# Reviewing a minibinder for the kinase RsbW

The target is the serine-protein kinase RsbW from a Chlamydiota bacterium, possibly just one domain of it.

Target sequence: MTSSTRSFPTDLSILPHILSWVRKQVEDTPLDFSDKMRIELALEEAVVNMIQHGTAKKFTLICRHKPNREIEFELSDQGDSFNPLTHPERQNKDLPIEEIEVGGVGLPLMKKCMDALFYRREGEKNILTMVKNI

The site is largely helical. It combines nonpolar side chains (F33, M37, L41, L109) with charged ones (R23, R38, E40, E44, K112) and borders a stretch of loops and short helical segments around I100. The binder, an 89-residue minibinder, initially meets it with helices 1 and 4.

Starting design: MSPAEDFRRLADAYRSSGDPEKTLEEVEKLKEELKRQGGEEARRLAELLEAFERILRSSDPHSSDVARQLYKGILQVFVDIDLRERFFQ

Computed backbone of the complex, before any changes:
């Protein structure tokens, strides 16, 4: 098992750097290109949700790679309590409704892309865990 | 070239935040690919891409929020298509 940790400011302008780090973590896995991209998309949604809905000034990503078993990302911050897995996602609430219908979308991108999702509040930390089987 | 590779290029262009012309270039490529595929989901994805294209060309300061919402919708539809194709192999 290998583990990598990195902290980032909660700033959308650095999103490319965050996702470049995520891409590096999956690069050596045997996952195919489509699965690797799904992990990137799930992490993008998780990070953007936390930046847009959270109150923290920084957050931490931990990647744990268990060879031939799973790759896990843990996103943590010390902002106000926010569970992205139960928060109602308003579909395109800021757009004209006649222009945007995201397929009657029910599930967050994270749920479609990952094999397991867990949220917990631990003391003053929000912790989201995202797992992809290998 | 796979649809996933096409979407990764779009995502990379948009995430870079400073180059709407590169993003527009990738949108146009995806629209042409979707024309060839046909089907209900490809048509819906093309409609979202057209709306995204119009917003990216706008000079309105509030367009960035709208652009991000459209981008999120595009990704959700793409993932739905990609998952379905994988399950029918």
């Amino acid at each position: 098992m290998t583990s990598s940790t990195r902290s980032f400011p909660t700033d959308l302008s650095i999103l490319p750097h965050i996702l470049s780090w995520v891409r590096k973590q999956v690069e050596d896995t045997p996952l195919d290109f489509s699965d690797k991209m799904r992990i990137e998309l799930a992490l993008e949604e998780a990070v953007v949700n936390m930046i847009q809905h959270g109150t923290a000034k920084k957050f931490t990503l931990i990647c744990r790679h268990k060879p031939n078993r799973e790759i896990e990302f843990e996103l943590s911050d010390q902002g106000d309590s926010f569970n992205p897995l139960t928060h109602p996602e308003r579909q395109n609430k800021d757009l004209p409704i006649e222009e945007i219908e995201v397929g009657g979308v029910g599930l967050p991108l994270m749920k479609k892309c990952m094999d397991a999702l867990f949220y917990r509040r631990e003391g003053e930390k929000n912790i989201l865990t995202m797992v992809k089987n290998i | 070239m796979s649809p996933a590779e096409d979407f990764r290029r779009l995502a990379d262009a948009y995430r870079s935040s400073g180059d709407p012309e590169k993003t527009l270039e990738e949108v146009e490529k995806l629209k042409e690919e979707l024309k060839r595929q046909g089907g209900e989901e490809a048509r819906r994805l093309a409609e979202l891409l057209e709306a995204f294209e119009r917003i990216l060309r706008s000079s309105d300061p509030h367009s960035s929020d709208v652009a991000r919402q459209l981008y999120k919708g595009i990704l959700q539809v793409f993932v739905d298509i990609d998952l379905r194709e994988r399950f029918f192999q």

All structures and effects on binding described here are computed, and none comes from a laboratory measurement. Each mutant carries one binder substitution and is compared with the running best, which at first is the starting design.

## D82A

Binder D82, on helix 4, hydrogen-bonds to target S34 and forms a salt bridge with target R38. The D82A mutant's predicted affinity for the target decreases, and the substitution is dropped. Alanine makes no lasting contact, and new packing of binder L48 on target I100 and binder V66 on target P96 does not compensate. The carboxylate beside R38 is probably what is missed.

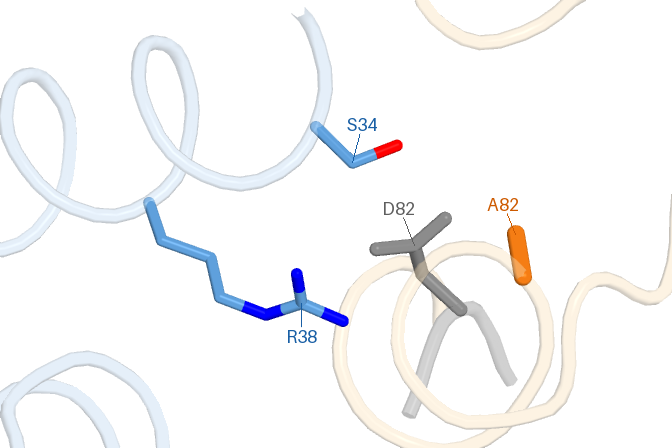
D82A beside target S34 and R38, with the old side chain in gray, the new one in orange and target residues in blue. Each close-up shows one of several predicted models, with close polar atoms joined by dashes; the text follows the consensus of the predictions, so the two can differ.

## R8A

Binder R8, on helix 1, lies against target R23, F33 and M37 and pairs with E40. In the presence of R8A, modelled binding appears essentially unaffected, so the running best stands. Alanine keeps only the F33 contact. Losing the salt bridge may be offset by removing a positive charge from beside R23.

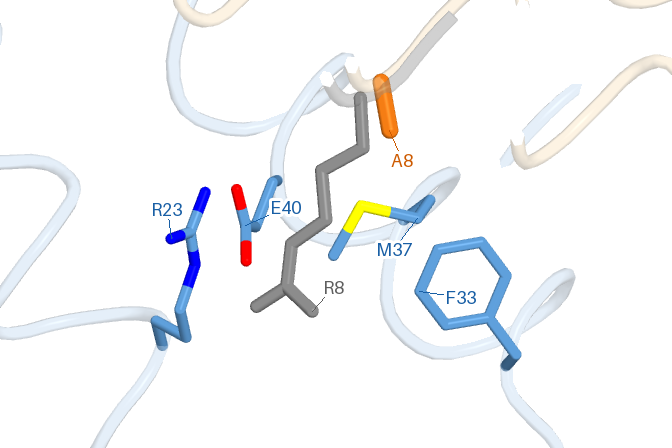
R8A with target R23, F33, M37 and E40.

## Y71Q

Binder Y71, on helix 4, both rests against target E44 and hydrogen-bonds to it. Predicted affinity for Y71Q falls far below the running best, and tyrosine stays. The mutant cannot be placed reliably on the target. Glutamine can also donate a hydrogen bond, so the ring's reach and rigid surface are likely what matter.

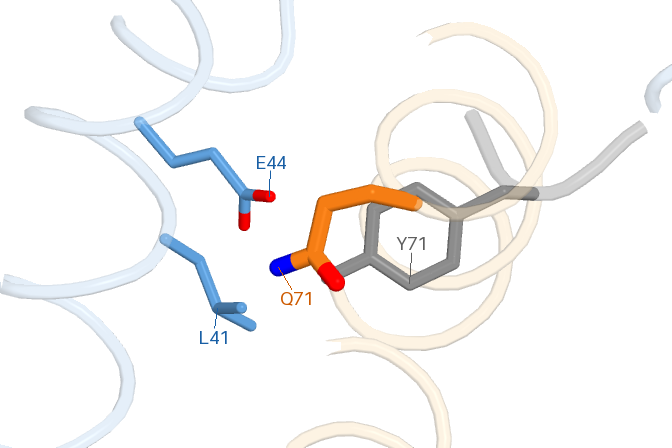
Y71Q, laid onto the earlier design's pose, with target L41 and E44.

## R15Y

Binder R15, on helix 1, forms salt bridges with target E40 and E44, touches L19 and sits near the like charge of R23. R15Y is expected to lower affinity sharply and is discarded. No trustworthy binding arrangement emerges. A neutral ring presumably cannot replace a flexible cation that serves both glutamates.

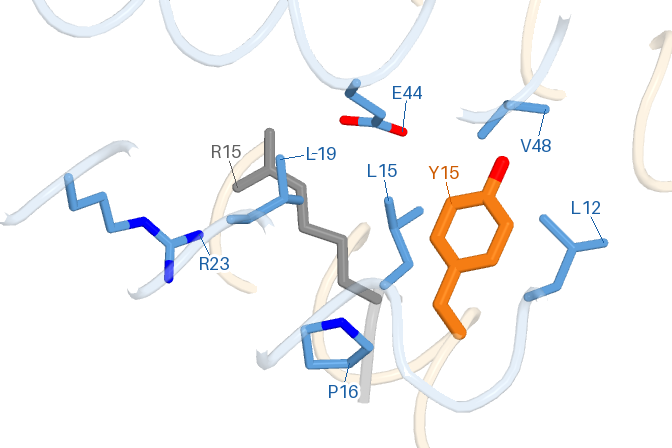
R15Y among target residues including L19, R23 and E44.

## D82R

This substitution reverses the charge of binder D82, the partner of target S34 and R38. The mutant's computed affinity decreases steeply, and aspartate is kept. Its position on the target is uncertain, but repulsion from R38 would explain the pattern: removing the negative charge hurts, and reversing it hurts more.

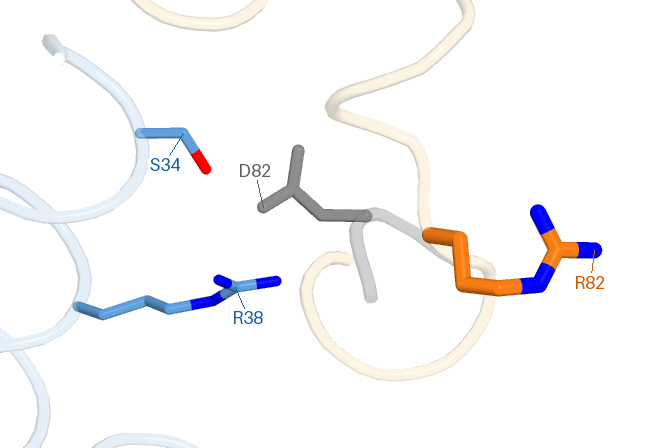
D82R with target S34 and R38.

## R54N

Binder R54, on helix 3, has no persistent contact with the target. With R54N, predicted binding appears unchanged, and the substitution is not adopted. Asparagine makes no contact either, although binder R86 now leans on target R38. The position seems peripheral to this interface.

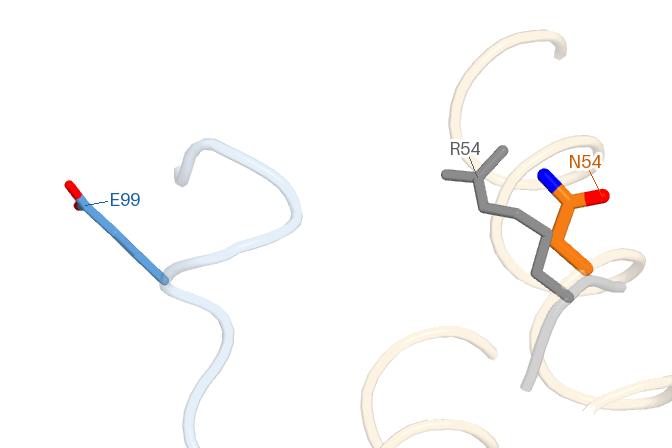
R54N with target E99.

## F78W

Binder F78 sits on helix 4 without steadily touching the target. Predicted affinity for F78W improves over the running best, and the mutant takes its place. The tryptophan packs against target M37 and L41. Binder Q76 gains contact with target L109 and a backbone hydrogen bond to K112, while the contacts of binder L75 with target L109 and binder D82 with target S34 lapse. The larger ring probably reaches a nonpolar patch that phenylalanine falls short of.

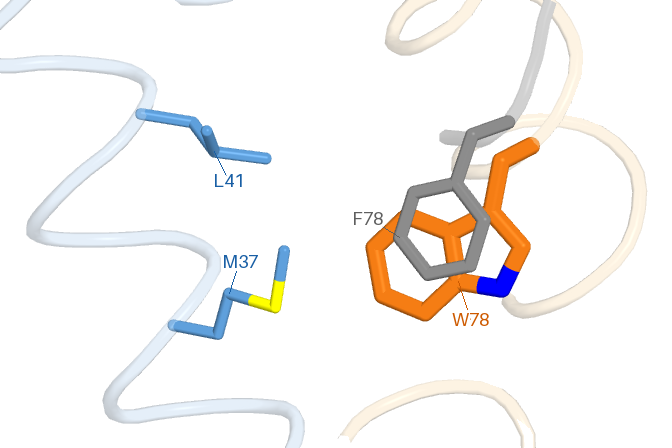
F78W with target M37 and L41.

## P61D

Binder P61 lies in a loop and makes no regular target contact. P61D is expected to raise affinity and is carried forward alongside F78W. The aspartate does not engage the target either. Binder L70 picks up target V102, while binder K72 loses its packing on target E45 and binder Q76 its hydrogen bond to target K112. These contacts do not explain the gain, which may come from a change in the loop's conformation.

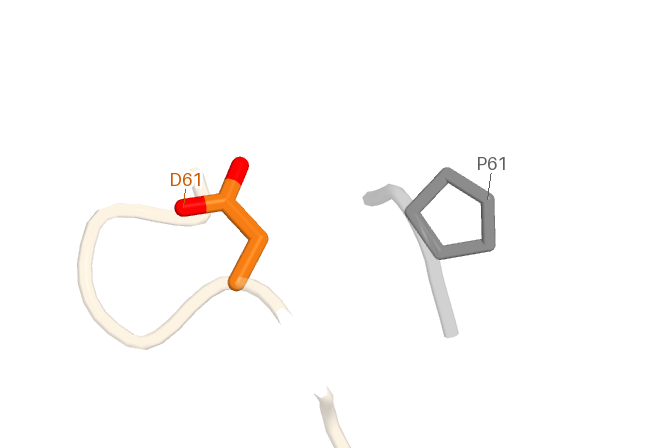
P61D, with the old binder laid onto the new pose and no target residue near enough to draw.

## G73Q

Binder G73, on helix 4, only grazes target V102. The G73Q mutant's predicted affinity is maintained, leaving the running best in place. Glutamine finds no stable partner, and binder L70 loses touch with target V102. There seems to be room for a side chain here, but little for this one to gain.

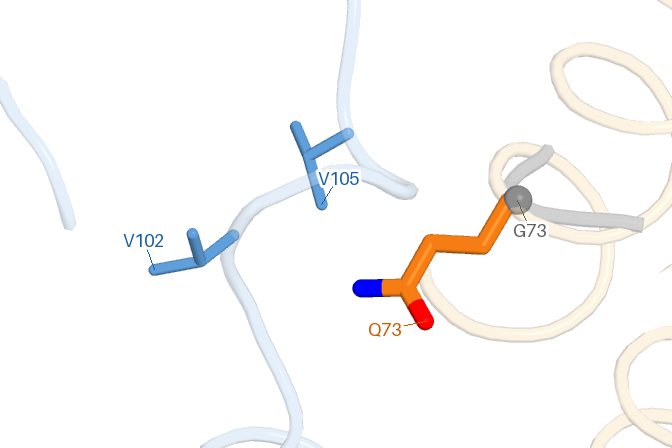
G73Q with target V102 and V105.

## W78L

In the running best, binder W78 rests on target M37. In the presence of W78L, modelled binding appears greatly diminished, so tryptophan remains. Leucine makes no steady contact and the binder shifts. Binder F7 moves onto target M37 and L41, while binder E5, L70 and V79 lose target F33, V102 and C113, respectively. Together with the phenylalanine result, this suggests that the position needs size and reach as well as nonpolar character.

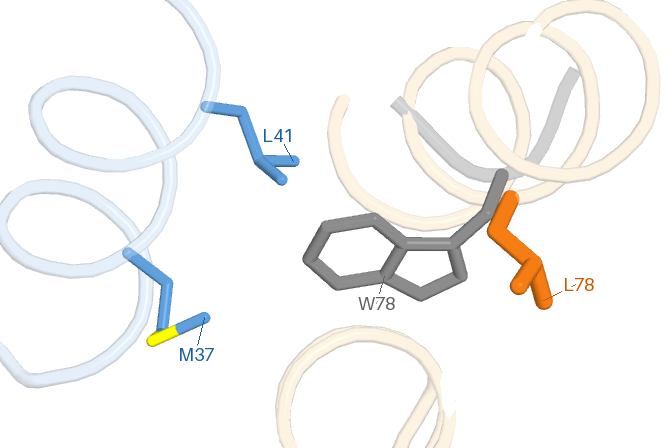
W78L with target M37 and L41.

## L48V

Binder L48, on helix 3, just brushes target V102. Computed affinity for L48V is much diminished versus the running best, and the substitution is rejected. The mutant has no dependable docked position. So slight a contact does not account for this; the shorter, branched valine may instead disturb helix 3 or its packing within the binder.

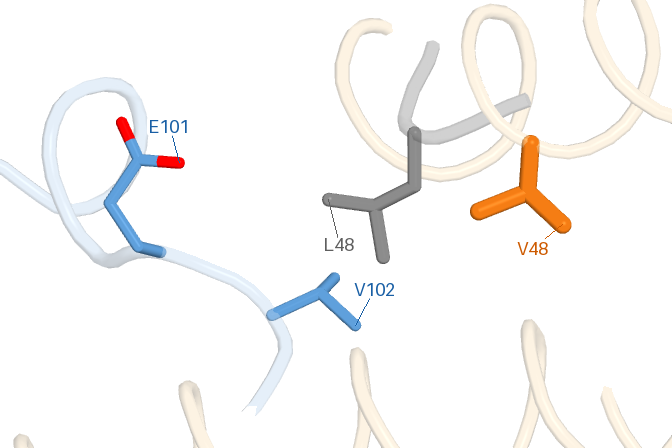
L48V with target E101 and V102.

## L83D

Binder L83, on helix 4, lies against target R38. L83D is expected to raise affinity, and it joins F78W and P61D in the running best. Aspartate forms a salt bridge with R38, and the binder settles into a different pose. Binder R44 now hydrogen-bonds to the target backbone at N92, K93 and L95, while binder L70 leaves target V102 and binder V79 leaves target L109 and C113. A second acid beside R38 plausibly helps, though its direct effect cannot be separated from the rearrangement.

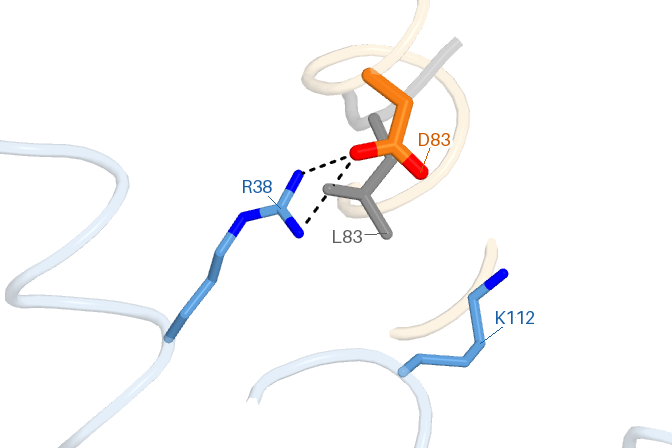
L83D with target R38 and K112.

## G73H

In the new pose, binder G73 lies at the edge of contact with target N92 and K93. The G73H mutant's predicted affinity holds level, and glycine is retained. Histidine only skims target N92 and V105. Hydrogen bonds from binder R44 to target N92 and L95, and from binder Q69 to target N92, disappear, which suggests that they contribute little or are readily compensated.

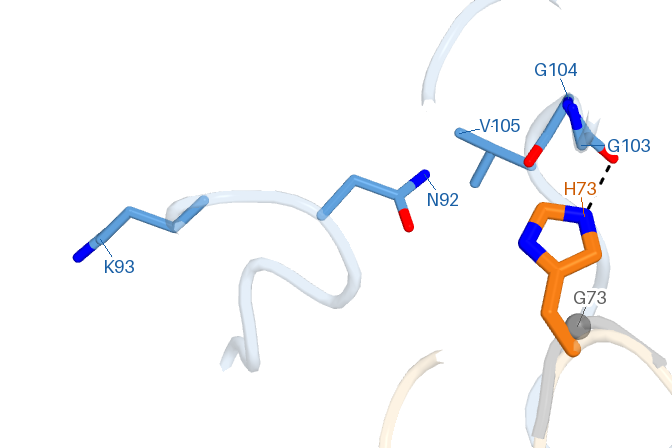
G73H with target N92, K93 and G103 to V105.

## L48D

Binder L48 now packs against target K93 and I97. With L48D, predicted binding appears diminished, and leucine stays. Aspartate has no lasting contact, and binder R44 loses its hydrogen bonds to the target backbone. Since valine also fares poorly, leucine's length and shape probably matter, whether for supporting helix 3 or for covering I97.

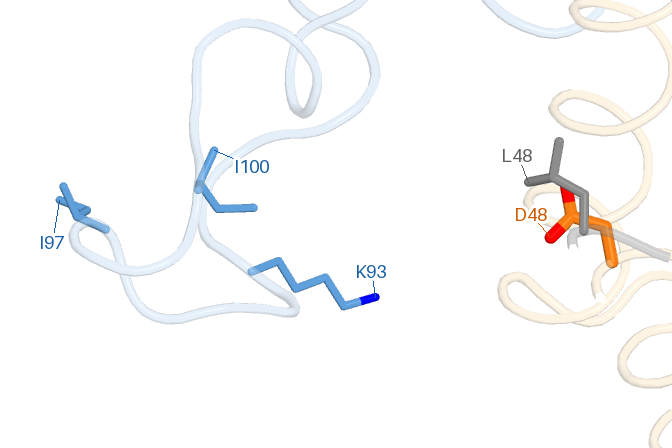
L48D with target K93, I97 and I100.

## A11H

Binder A11, on helix 1, makes marginal contact with target L41. Modelled affinity for A11H drops far below the running best, so it is not kept. Histidine packs on target F33 and hydrogen-bonds to E40, but binder A4 and E5 come off target F33, and binder R15 comes off target L19. The bulkier side chain likely pries helix 1 from its seat, costing more than its own contacts return.

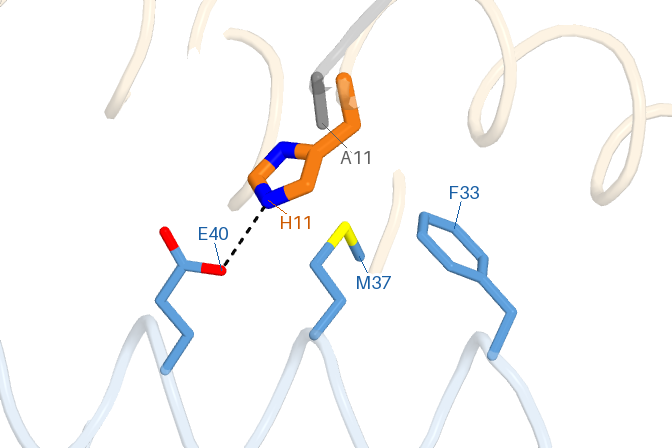
A11H, with the old binder laid onto the new pose, near target F33, M37 and E40.

## K72N

Binder K72, on helix 4, forms a salt bridge with target E45 and touches N92. K72N is expected to leave affinity intact and does not displace the running best. Asparagine hydrogen-bonds to target E45 and packs on L109, so a neutral donor appears able to stand in for the charge.

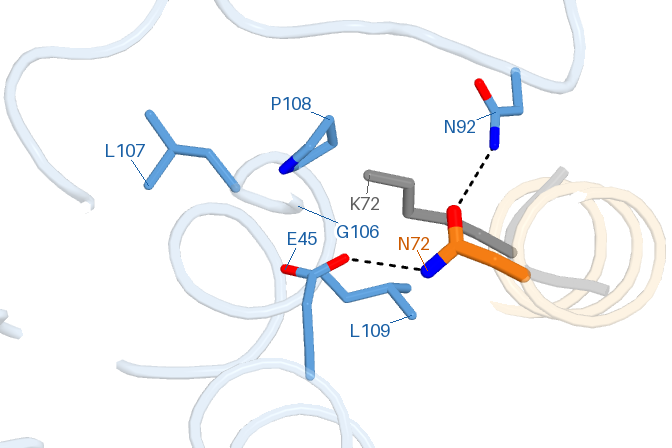
K72N with target E45, N92 and G106 to L109.

## Q69E

Binder Q69, on helix 4, hydrogen-bonds to target N92 through both side chain and backbone, and contacts V105. The Q69E mutant's computed affinity is about the same, and glutamine is kept. Glutamate preserves the N92 bonds, pairs with target R90 and lies against I100 and E101. Binder K72, however, loses its salt bridge with target E45, so gains and losses may cancel.

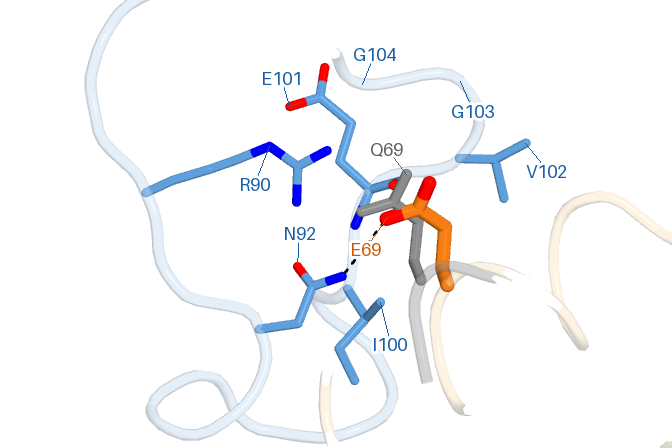
Q69E with target R90, N92 and I100 to G104.

## V77Q

Binder V77, on helix 4, rests against target K93. In the presence of V77Q, predicted binding appears unaffected, and the running best is unchanged. Glutamine makes no steady contact, and the pose moves: binder L48 meets target I100 and V102, while binder R44 releases the target backbone. This side of the site apparently accommodates more than one arrangement.

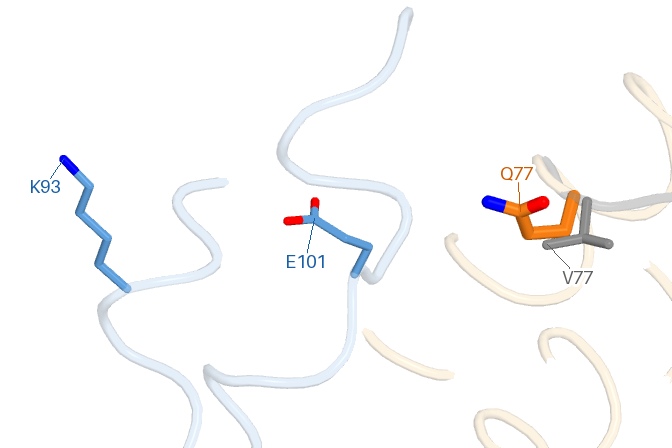
V77Q with target K93 and E101.

## The best design

The best design overall carries P61D, F78W and L83D. It is predicted to bind far better than the starting design, and its interface is modelled with confidence.

Final sequence: MSPAEDFRRLADAYRSSGDPEKTLEEVEKLKEELKRQGGEEARRLAELLEAFERILRSSDDHSSDVARQLYKGILQVWVDIDDRERFFQ

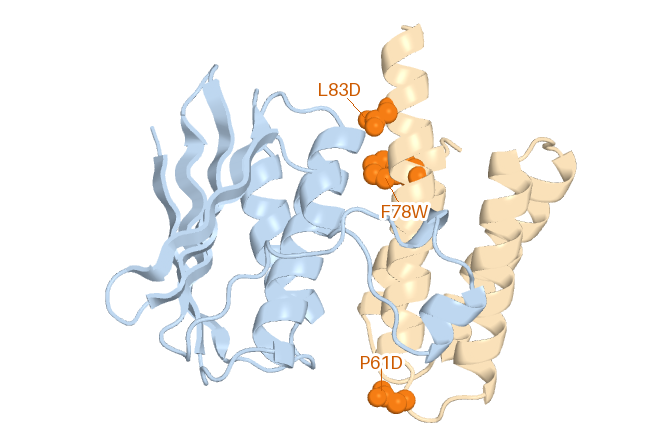
The whole final complex, with the target in pale blue, the binder in pale orange and side chains that differ from the start as orange spheres.

## What this target wants from a binder

The predictions favor a binder anchored on the target helix that carries M37, R38, E40, L41 and E44. They call for a large aromatic at binder position 78, where tryptophan covers target M37 and L41, and aspartates at binder positions 82 and 83, facing target R38. Binder R15 is favored for bridging target E40 and E44, and binder Y71 for packing and hydrogen bonding on E44. Leucine is preferred at binder position 48 and aspartate over proline at 61, although direct contacts explain the first only partly and the second not at all.

The predictions disfavor a positive charge or an alanine at binder position 82, smaller side chains at 48, 71 or 78, tyrosine at 15, and bulk such as histidine at 11. Binder positions 8, 54, 69, 72, 73 and 77 tolerate the substitutions tried, with no expected gain. Contacts with the target stretch from N92 to V102 often come and go at little predicted cost, so they are a weaker basis for a design than the contacts along the anchoring helix.